How does an antibody grip a surface that mixes polar backbone, charged side chains and exposed hydrophobic groups? This site on a bacterial DUF2442 domain-containing protein presents all of them along its strands and loops. Backbone needs well-aligned hydrogen-bond partners, charges need water or compensation, and hydrophobic groups need a matching shape.

Target sequence: MTIDYSIKVTRCEPMPGYKLKVTCSDGATGIFDMSQYVDRGMFRPLKDPQTFDRVRLAFGVPSWPGDIDIAAERVRSDMQII

Starting antibody Fv: VH: QVQLVQSGAEVKKPGSSVKVSCRASGGSLNNAVISWVRQAPGQGLEWMGGIAPFFGIVHYAQKFQGRVTITADASTSTAYMELSSLRSEDTAVYYCARDAIYVVKTSGDDDDDRNYWGQGTLVTVSS VL: AIRMTQSPSSVSASVGDRVTITCRASQSVYLVLAWYQQKPGKAPKLLIYSASSLASGVPSRFSGSGSGTDFTLTISSLQPEDFATYYCQQAQDEPFTFGPGTKVDIK

Co-folded model of the target and the binder:
Amino acid sequence: MTIDYSIKVTRCEPMPGYKLKVTCSDGATGIFDMSQYVDRGMFRPLKDPQTFDRVRLAFGVPSWPGDIDIAAERVRSDMQII
Amino acid sequence: QVQLVQSGAEVKKPGSSVKVSCRASGGSLNNAVISWVRQAPGQGLEWMGGIAPFFGIVHYAQKFQGRVTITADASTSTAYMELSSLRSEDTAVYYCARDAIYVVKTSGDDDDDRNYWGQGTLVTVSS
Amino acid sequence: AIRMTQSPSSVSASVGDRVTITCRASQSVYLVLAWYQQKPGKAPKLLIYSASSLASGVPSRFSGSGSGTDFTLTISSLQPEDFATYYCQQAQDEPFTFGPGTKVDIK
């Protein structure tokens, strides 16, 4: 699998079940499932749905309060294309 | 309807500073990047930097690094751009704009991803 | 910084003409390309985002295409209100540079 580190997230919408609907800079659209992320490490605060729903884009990077973010290339690599 | 309303025109001397305000009316700055773009008379558009107000994360064009400071005040829904050490070539119209490129859709069916520009602020630098 | 160029620098056309404006980036910007219209004394207005997506309230005679380094804005049937300067902008890589503009004049 080739990871393109120049990829950005251009559109992001939080969805139920710890999912993000995203569009990336290459035009790909998909669903990124974070359900296994919210059980570990720095992502544990996102298990609270109200916190998860406060996602914003910081210059193309999905980010949350508390200095929590996820690399856009990881999202692009792991999302389910729709 | 969201509008971006900028502070009024300014006449400045070389070596001084200017601070331009950009207030969001009818909405919030929190789900978007606010960019600052300038246009010298008869010239094209030049991106200076932007702020993600929700996180207070600021990015500057390298050309302006050290001379520009971009901030935001969430309680008043206002972004600011301050340019120091002014020179005659800094004479331009300065715009703030809500970026439509990096957008989060919030819950509900609204149009939070629309691009809006302020009306522009003319800054004239003359001796 | 990614350098943007536009062609032509100006064009004179009649109402009803098809007008095509091109934009070229010095390196790939993927689809992260927007088109703006600016009339004298006014702020720019977004026409196209993500290379081909029509902004809300923009007439369907405007369209965008391209990816990577080569992009096109097309006005399928020029109207009197379309005389303006048109700019492309990339936002893939900072600084988010604009093209130099294309002035469209009505004959």

All structures and binding effects here are computed, not measured. Numbering is sequential along each chain, rather than by an antibody scheme. Antibody residues are marked heavy or light, and each trial is compared with the parent, the best design so far.

Problem: If we introduce heavy N30D + heavy V103N, does predicted binding go down?

Solution: No, it holds about steady, and the parent stays. Heavy 30 only grazes target R56 either way. Heavy N103 loses valine's packing against target R11 but keeps the backbone hydrogen bonds to target T10 and C12, which need no particular side chain.

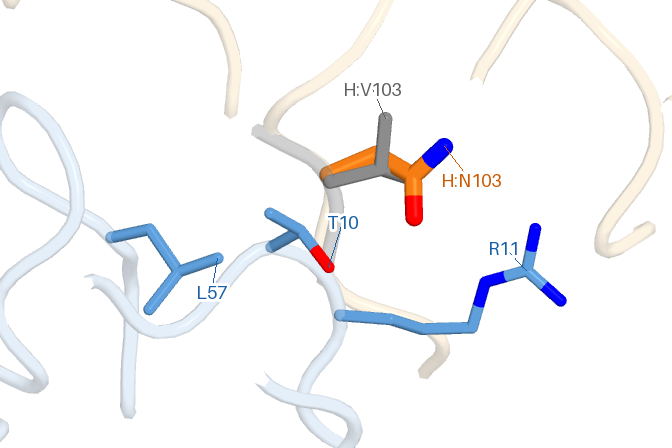
Heavy V103N beside target T10, R11 and L57, with the old side chain gray, the new one orange and the target blue. Dashes in these pictures mark polar contacts in a single prediction; the description keeps to bonds found in a majority of the models.

Problem: Would light L31I + light Y49V be expected to bind more weakly than the parent, or more strongly?

Solution: Probably neither, so the parent is kept. Light I31 retains the backbone hydrogen bond to target S25, while its packing shifts from target D26 to G27. The smaller light V49 gives up tyrosine's contact with target R11, which appears dispensable here.

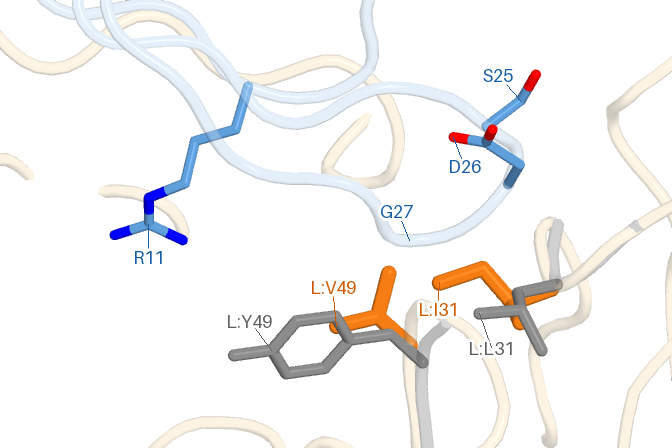
Light L31I + light Y49V near target R11, S25, D26 and G27.

Problem: Is the interaction likely to be reinforced by heavy Y102A + light L31P?

Solution: No, it is predicted to be badly undermined, and the pair is dropped. The complex cannot be placed reliably, so the new contacts are unknown. Alanine removes a CDR-H3 ring that spans target K8, V9, T10, L57, F59 and G60. Proline lacks a backbone NH and may disrupt the bond from light 31 to target S25. Either could be responsible.

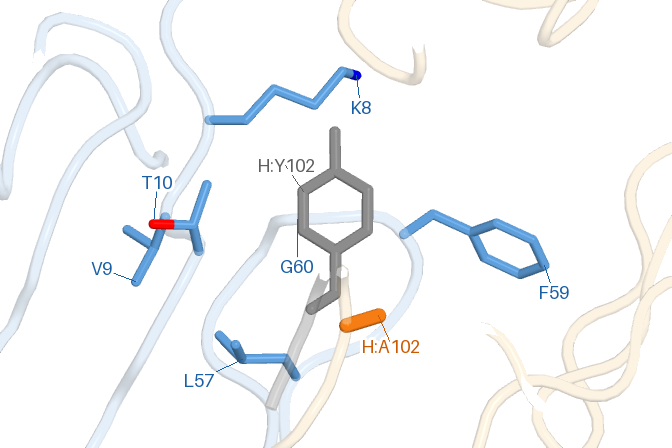
Heavy Y102A with target K8, V9, T10, L57, F59 and G60.

Problem: Is light V32P tolerated without loss of predicted affinity?

Solution: No, affinity is predicted to fall, and valine stays. Both residues touch target S25. Light F96 loses target F59, but that also happens in the first two trials without evident cost. The contacts thus explain little, though proline may strain CDR-L1.

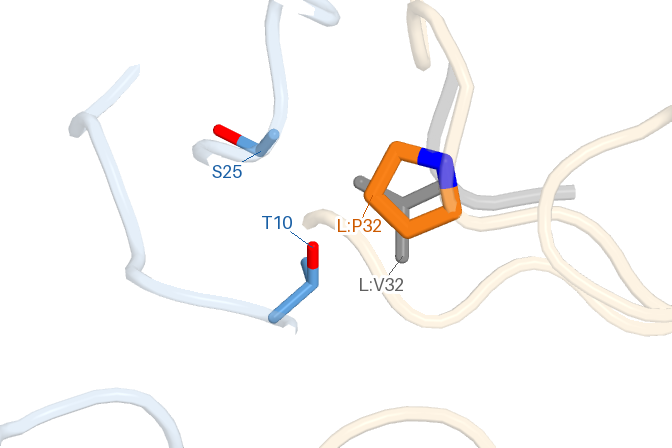
Light V32P beside target T10 and S25.

Problem: Identify the impact of heavy I101T + light L31K on modelled binding strength.

Solution: It is essentially unaffected, and the parent stands. Heavy 101 still hydrogen-bonds to target R11 through its backbone. Light 31 keeps its backbone bond to target S25 and still rests against target D26. Neither position seems to need a hydrophobic side chain.

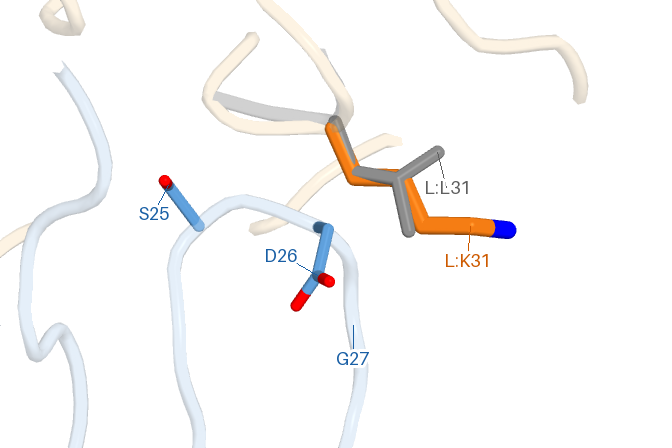
Light L31K beside target S25, D26 and G27.

Problem: Is heavy H59M predicted to improve on the parent?

Solution: No, it is a step backward and is discarded. Methionine still meets target F59, but a flexible chain may suit that ring less well than flat histidine does. Elsewhere, heavy V103 and light Y49 lose their packing against target R11, and heavy K105 approaches its like charge.

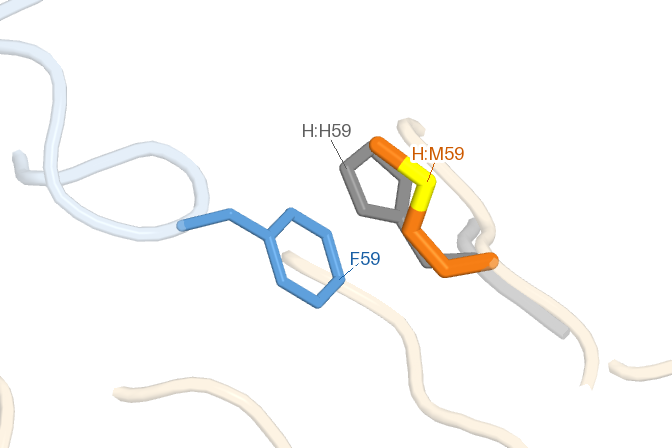
Heavy H59M next to target F59.

Problem: If we introduce heavy A52L, does predicted binding go down?

Solution: No, it rises sharply, and this becomes the parent. In CDR-H2, alanine only brushes target F59, whereas leucine lies against target R56 and A58. The larger hydrophobic group probably fills space left empty along this strand. Nearby, heavy F55 trades target A58 for P65, and heavy N31 gains a hydrogen bond to target R56.

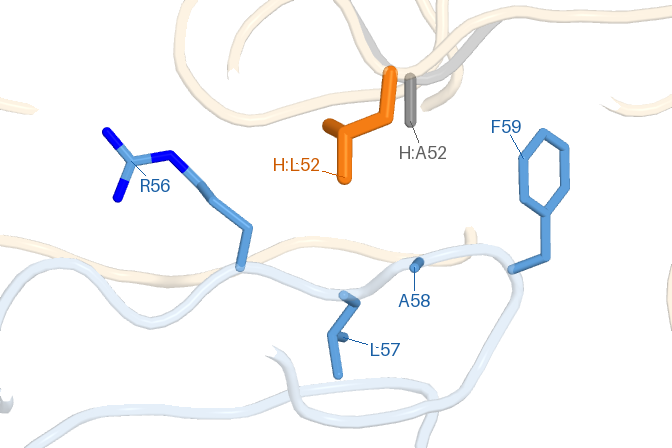
Heavy A52L with target R56, L57, A58 and F59.

Problem: Would heavy N31W + heavy Y102L be expected to bind more weakly or more strongly?

Solution: Much more weakly, most likely, so neither is kept. Heavy W31 replaces the hydrogen bond to target R56 with packing. Heavy L102 reaches only target T10 and F59, and heavy V104 loses target C12 and V55. Leucine seems a poor substitute for the broad ring, although tryptophan may share the blame.

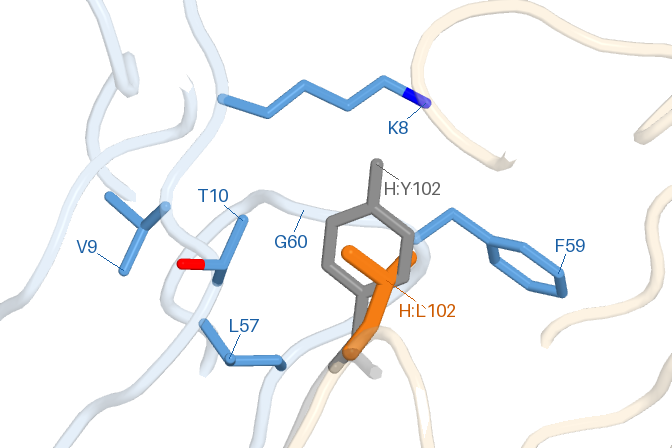
Heavy Y102L with target K8, V9, T10, L57, F59 and G60.

Problem: Is the interaction likely to be reinforced by heavy V33I + heavy I101L?

Solution: Yes, it is likely reinforced, and both pass into the parent. Heavy 33 in CDR-H1 stays against target F59, while heavy 101 only skims target T10 before and after. Isoleucine's extra carbon may fit the ring more snugly, but no new contact explains the gain or separates the mutations.

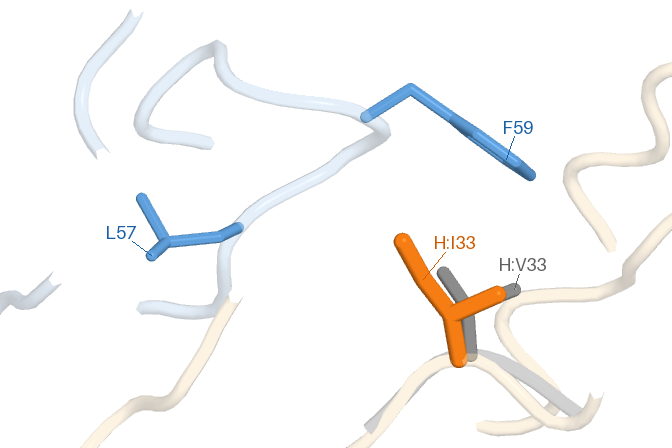
Heavy V33I near target L57 and F59.

Problem: Is heavy I33Y + heavy I57M tolerated without loss of predicted affinity?

Solution: No, the predicted loss is large, and the pair is rejected. Both still touch target F59, and heavy M57 adds target A58. However, heavy Y102 loses target L57 and F59, and heavy L52 loses target R56. Bulkier or longer side chains may crowd out these neighbours.

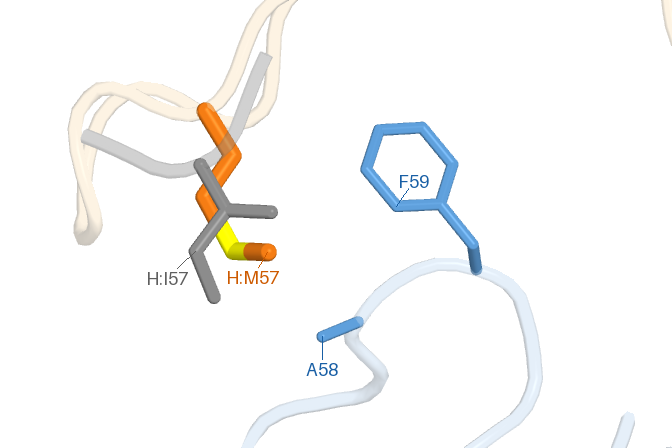
Heavy I57M beside target A58 and F59.

Problem: Identify the impact of heavy Y102K + light Y30I on modelled binding strength.

Solution: It decreases steeply, so the parent remains. No dependable binding arrangement emerges. Lysine replaces the broad heavy Y102 ring with a narrow, charged chain. Isoleucine cannot reproduce the hydrogen bonding of light Y30, which bonds to target D4 and S6 while leaning on target S25 and D26. Their separate costs are unknown.

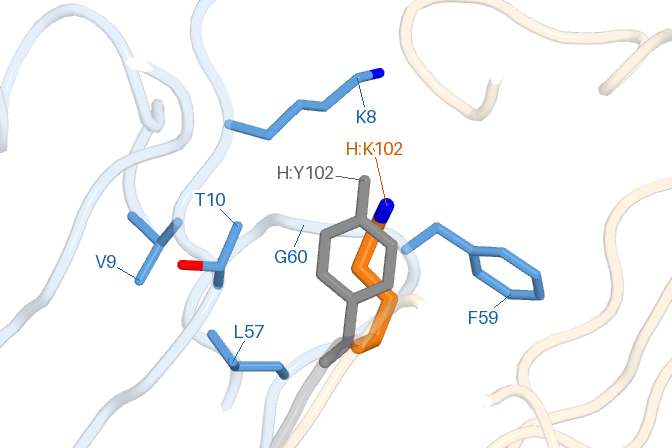
Heavy Y102K with target K8, V9, T10, L57, F59 and G60.

Problem: Is heavy I57T predicted to improve on the parent?

Solution: No, the two are roughly equal, and isoleucine stays. Threonine, also beta-branched, preserves the contact with target F59, which may be all this position needs. Heavy L52 loses target R56 without evident penalty.

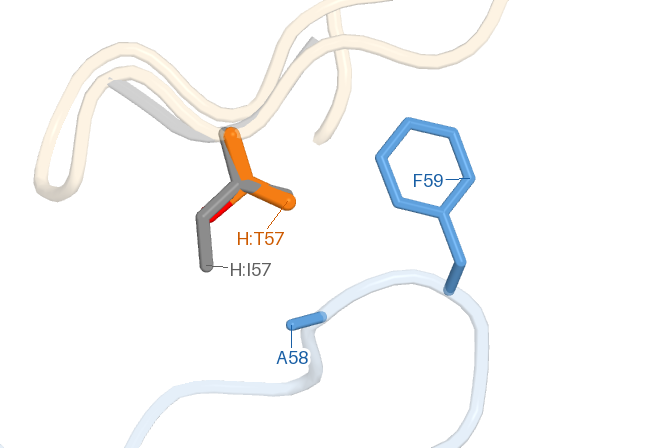
Heavy I57T beside target A58 and F59.

Problem: If we introduce heavy F55P + light V32S, does predicted binding go down?

Solution: Yes, it drops heavily, and both are discarded. Heavy F55 covers target R56, S63, W64 and P65, whereas proline just grazes target W64. Light S32 largely gives up valine's packing against target T10 and S25. Lost hydrophobic contact on both chains is a plausible cause.

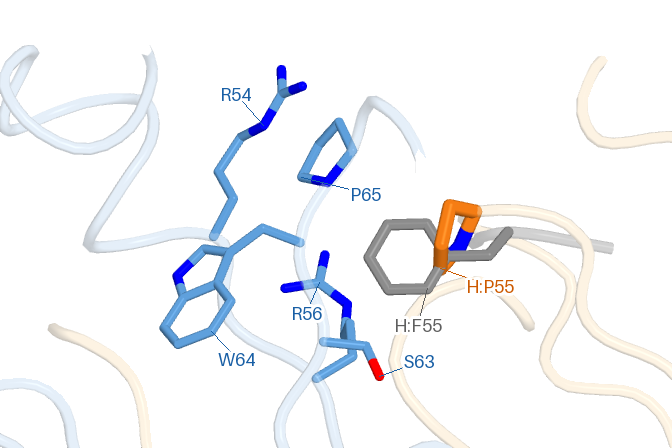
Heavy F55P with target R54, R56, S63, W64 and P65.

Problem: Would heavy T106N + light L31R be expected to bind more weakly or more strongly?

Solution: Probably about equally, leaving the parent in place. Heavy 106 makes only glancing contacts, around target D53 and R56, with either residue. Light R31 keeps the backbone bond to target S25. Like lysine earlier, it brings a positive charge beside target D26 with no apparent reward.

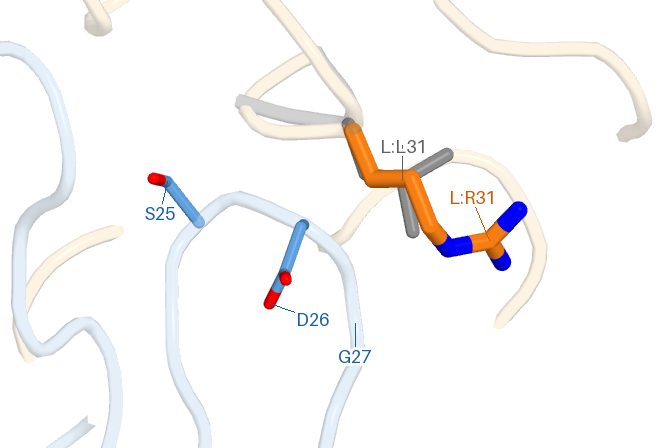
Light L31R beside target S25, D26 and G27.

Problem: Is the interaction likely to be reinforced by light D93G?

Solution: No, it is likely left as it is, and the parent is retained. The CDR-L3 aspartate scarcely reaches target K8, and glycine makes no lasting contact. These opposite charges apparently contribute little.

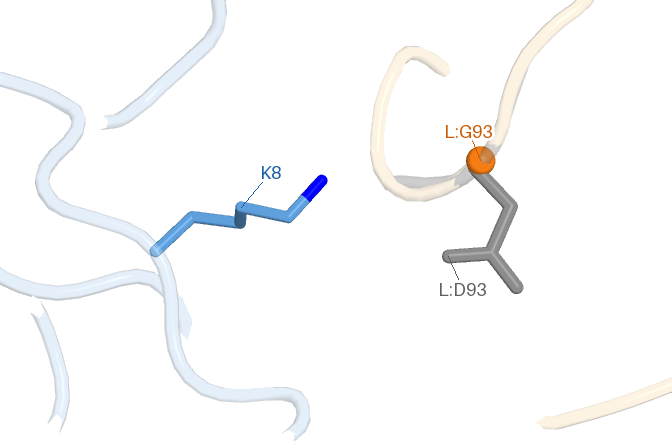
Light D93G near target K8.

Problem: Is heavy I33L + light Q92E tolerated without loss of predicted affinity?

Solution: No, predicted affinity declines, and neither is adopted. Heavy L33 still touches target F59, though with a different shape. Light E92 keeps its backbone bond to target K8 but loses the bond to the backbone of target S6, plausibly because glutamate lacks glutamine's amide donor. Either change may contribute.

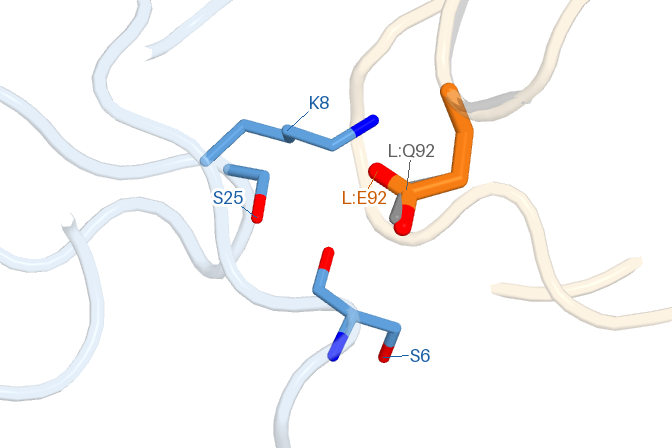
Light Q92E with target S6, K8 and S25.

Problem: Identify the impact of heavy F55L + light F96W on modelled binding strength.

Solution: It increases, and both are carried forward. Heavy L55 keeps the contacts with target R56, S63, W64 and P65, so a ring seems unnecessary there. Light W96 offers target F59 a wider aromatic face, and heavy F54 gains target P65. Closer packing may explain the gain, but neither mutation is tested alone.

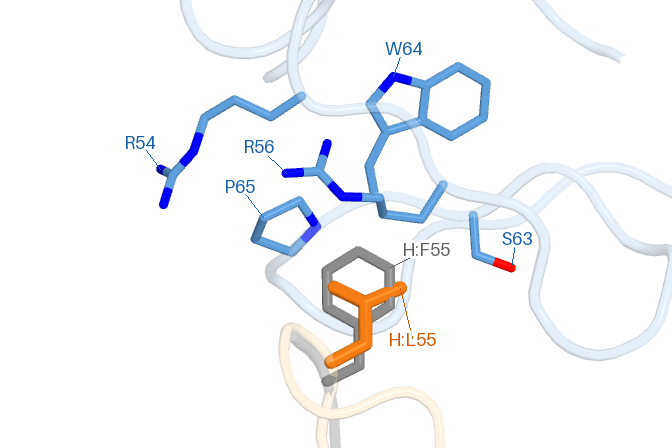
Heavy F55L with target R54, R56, S63, W64 and P65.

The best design overall carries heavy V33I + heavy A52L + heavy F55L + heavy I101L + light F96W. It is predicted to bind far better than the start, with a confidently modelled interface.

Final sequence: VH: QVQLVQSGAEVKKPGSSVKVSCRASGGSLNNAIISWVRQAPGQGLEWMGGILPFLGIVHYAQKFQGRVTITADASTSTAYMELSSLRSEDTAVYYCARDALYVVKTSGDDDDDRNYWGQGTLVTVSS VL: AIRMTQSPSSVSASVGDRVTITCRASQSVYLVLAWYQQKPGKAPKLLIYSASSLASGVPSRFSGSGSGTDFTLTISSLQPEDFATYYCQQAQDEPWTFGPGTKVDIK

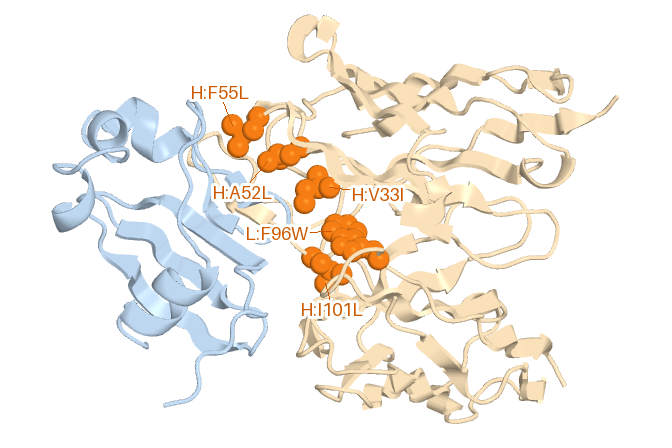
The whole final complex, with the target pale blue, the antibody pale orange and side chains that differ from the start as orange spheres.

What does this target want? The predictions favor well-fitted hydrophobic packing along target R56 to F59 and at target S63 to P65. Leucine at heavy 52 gives the clearest single gain, with heavy F54 and L55 alongside. Around target F59, the favored set is heavy I33, heavy H59, light W96 and a beta-branched residue at heavy 57.

They also favor keeping CDR-H3 aligned, with the backbones of heavy 103 and 105 bonded to target T10 and C12, and heavy Y102 and V104 supplying packing. Every variant lacking that tyrosine fares far worse, though each carries a second mutation. On the light chain, Y30 and Q92 provide hydrogen bonds near target D4 to K8, and V32 provides compact packing. Heavy 101, 103 and 106 and light 31, 49 and 93 appear more permissive.

The predictions argue against proline at light 32 and methionine at heavy 59. On the evidence of paired mutations, they also caution against proline at light 31 or heavy 55, tyrosine at heavy 33, and removing the hydrogen-bond donors at light 30 and 92.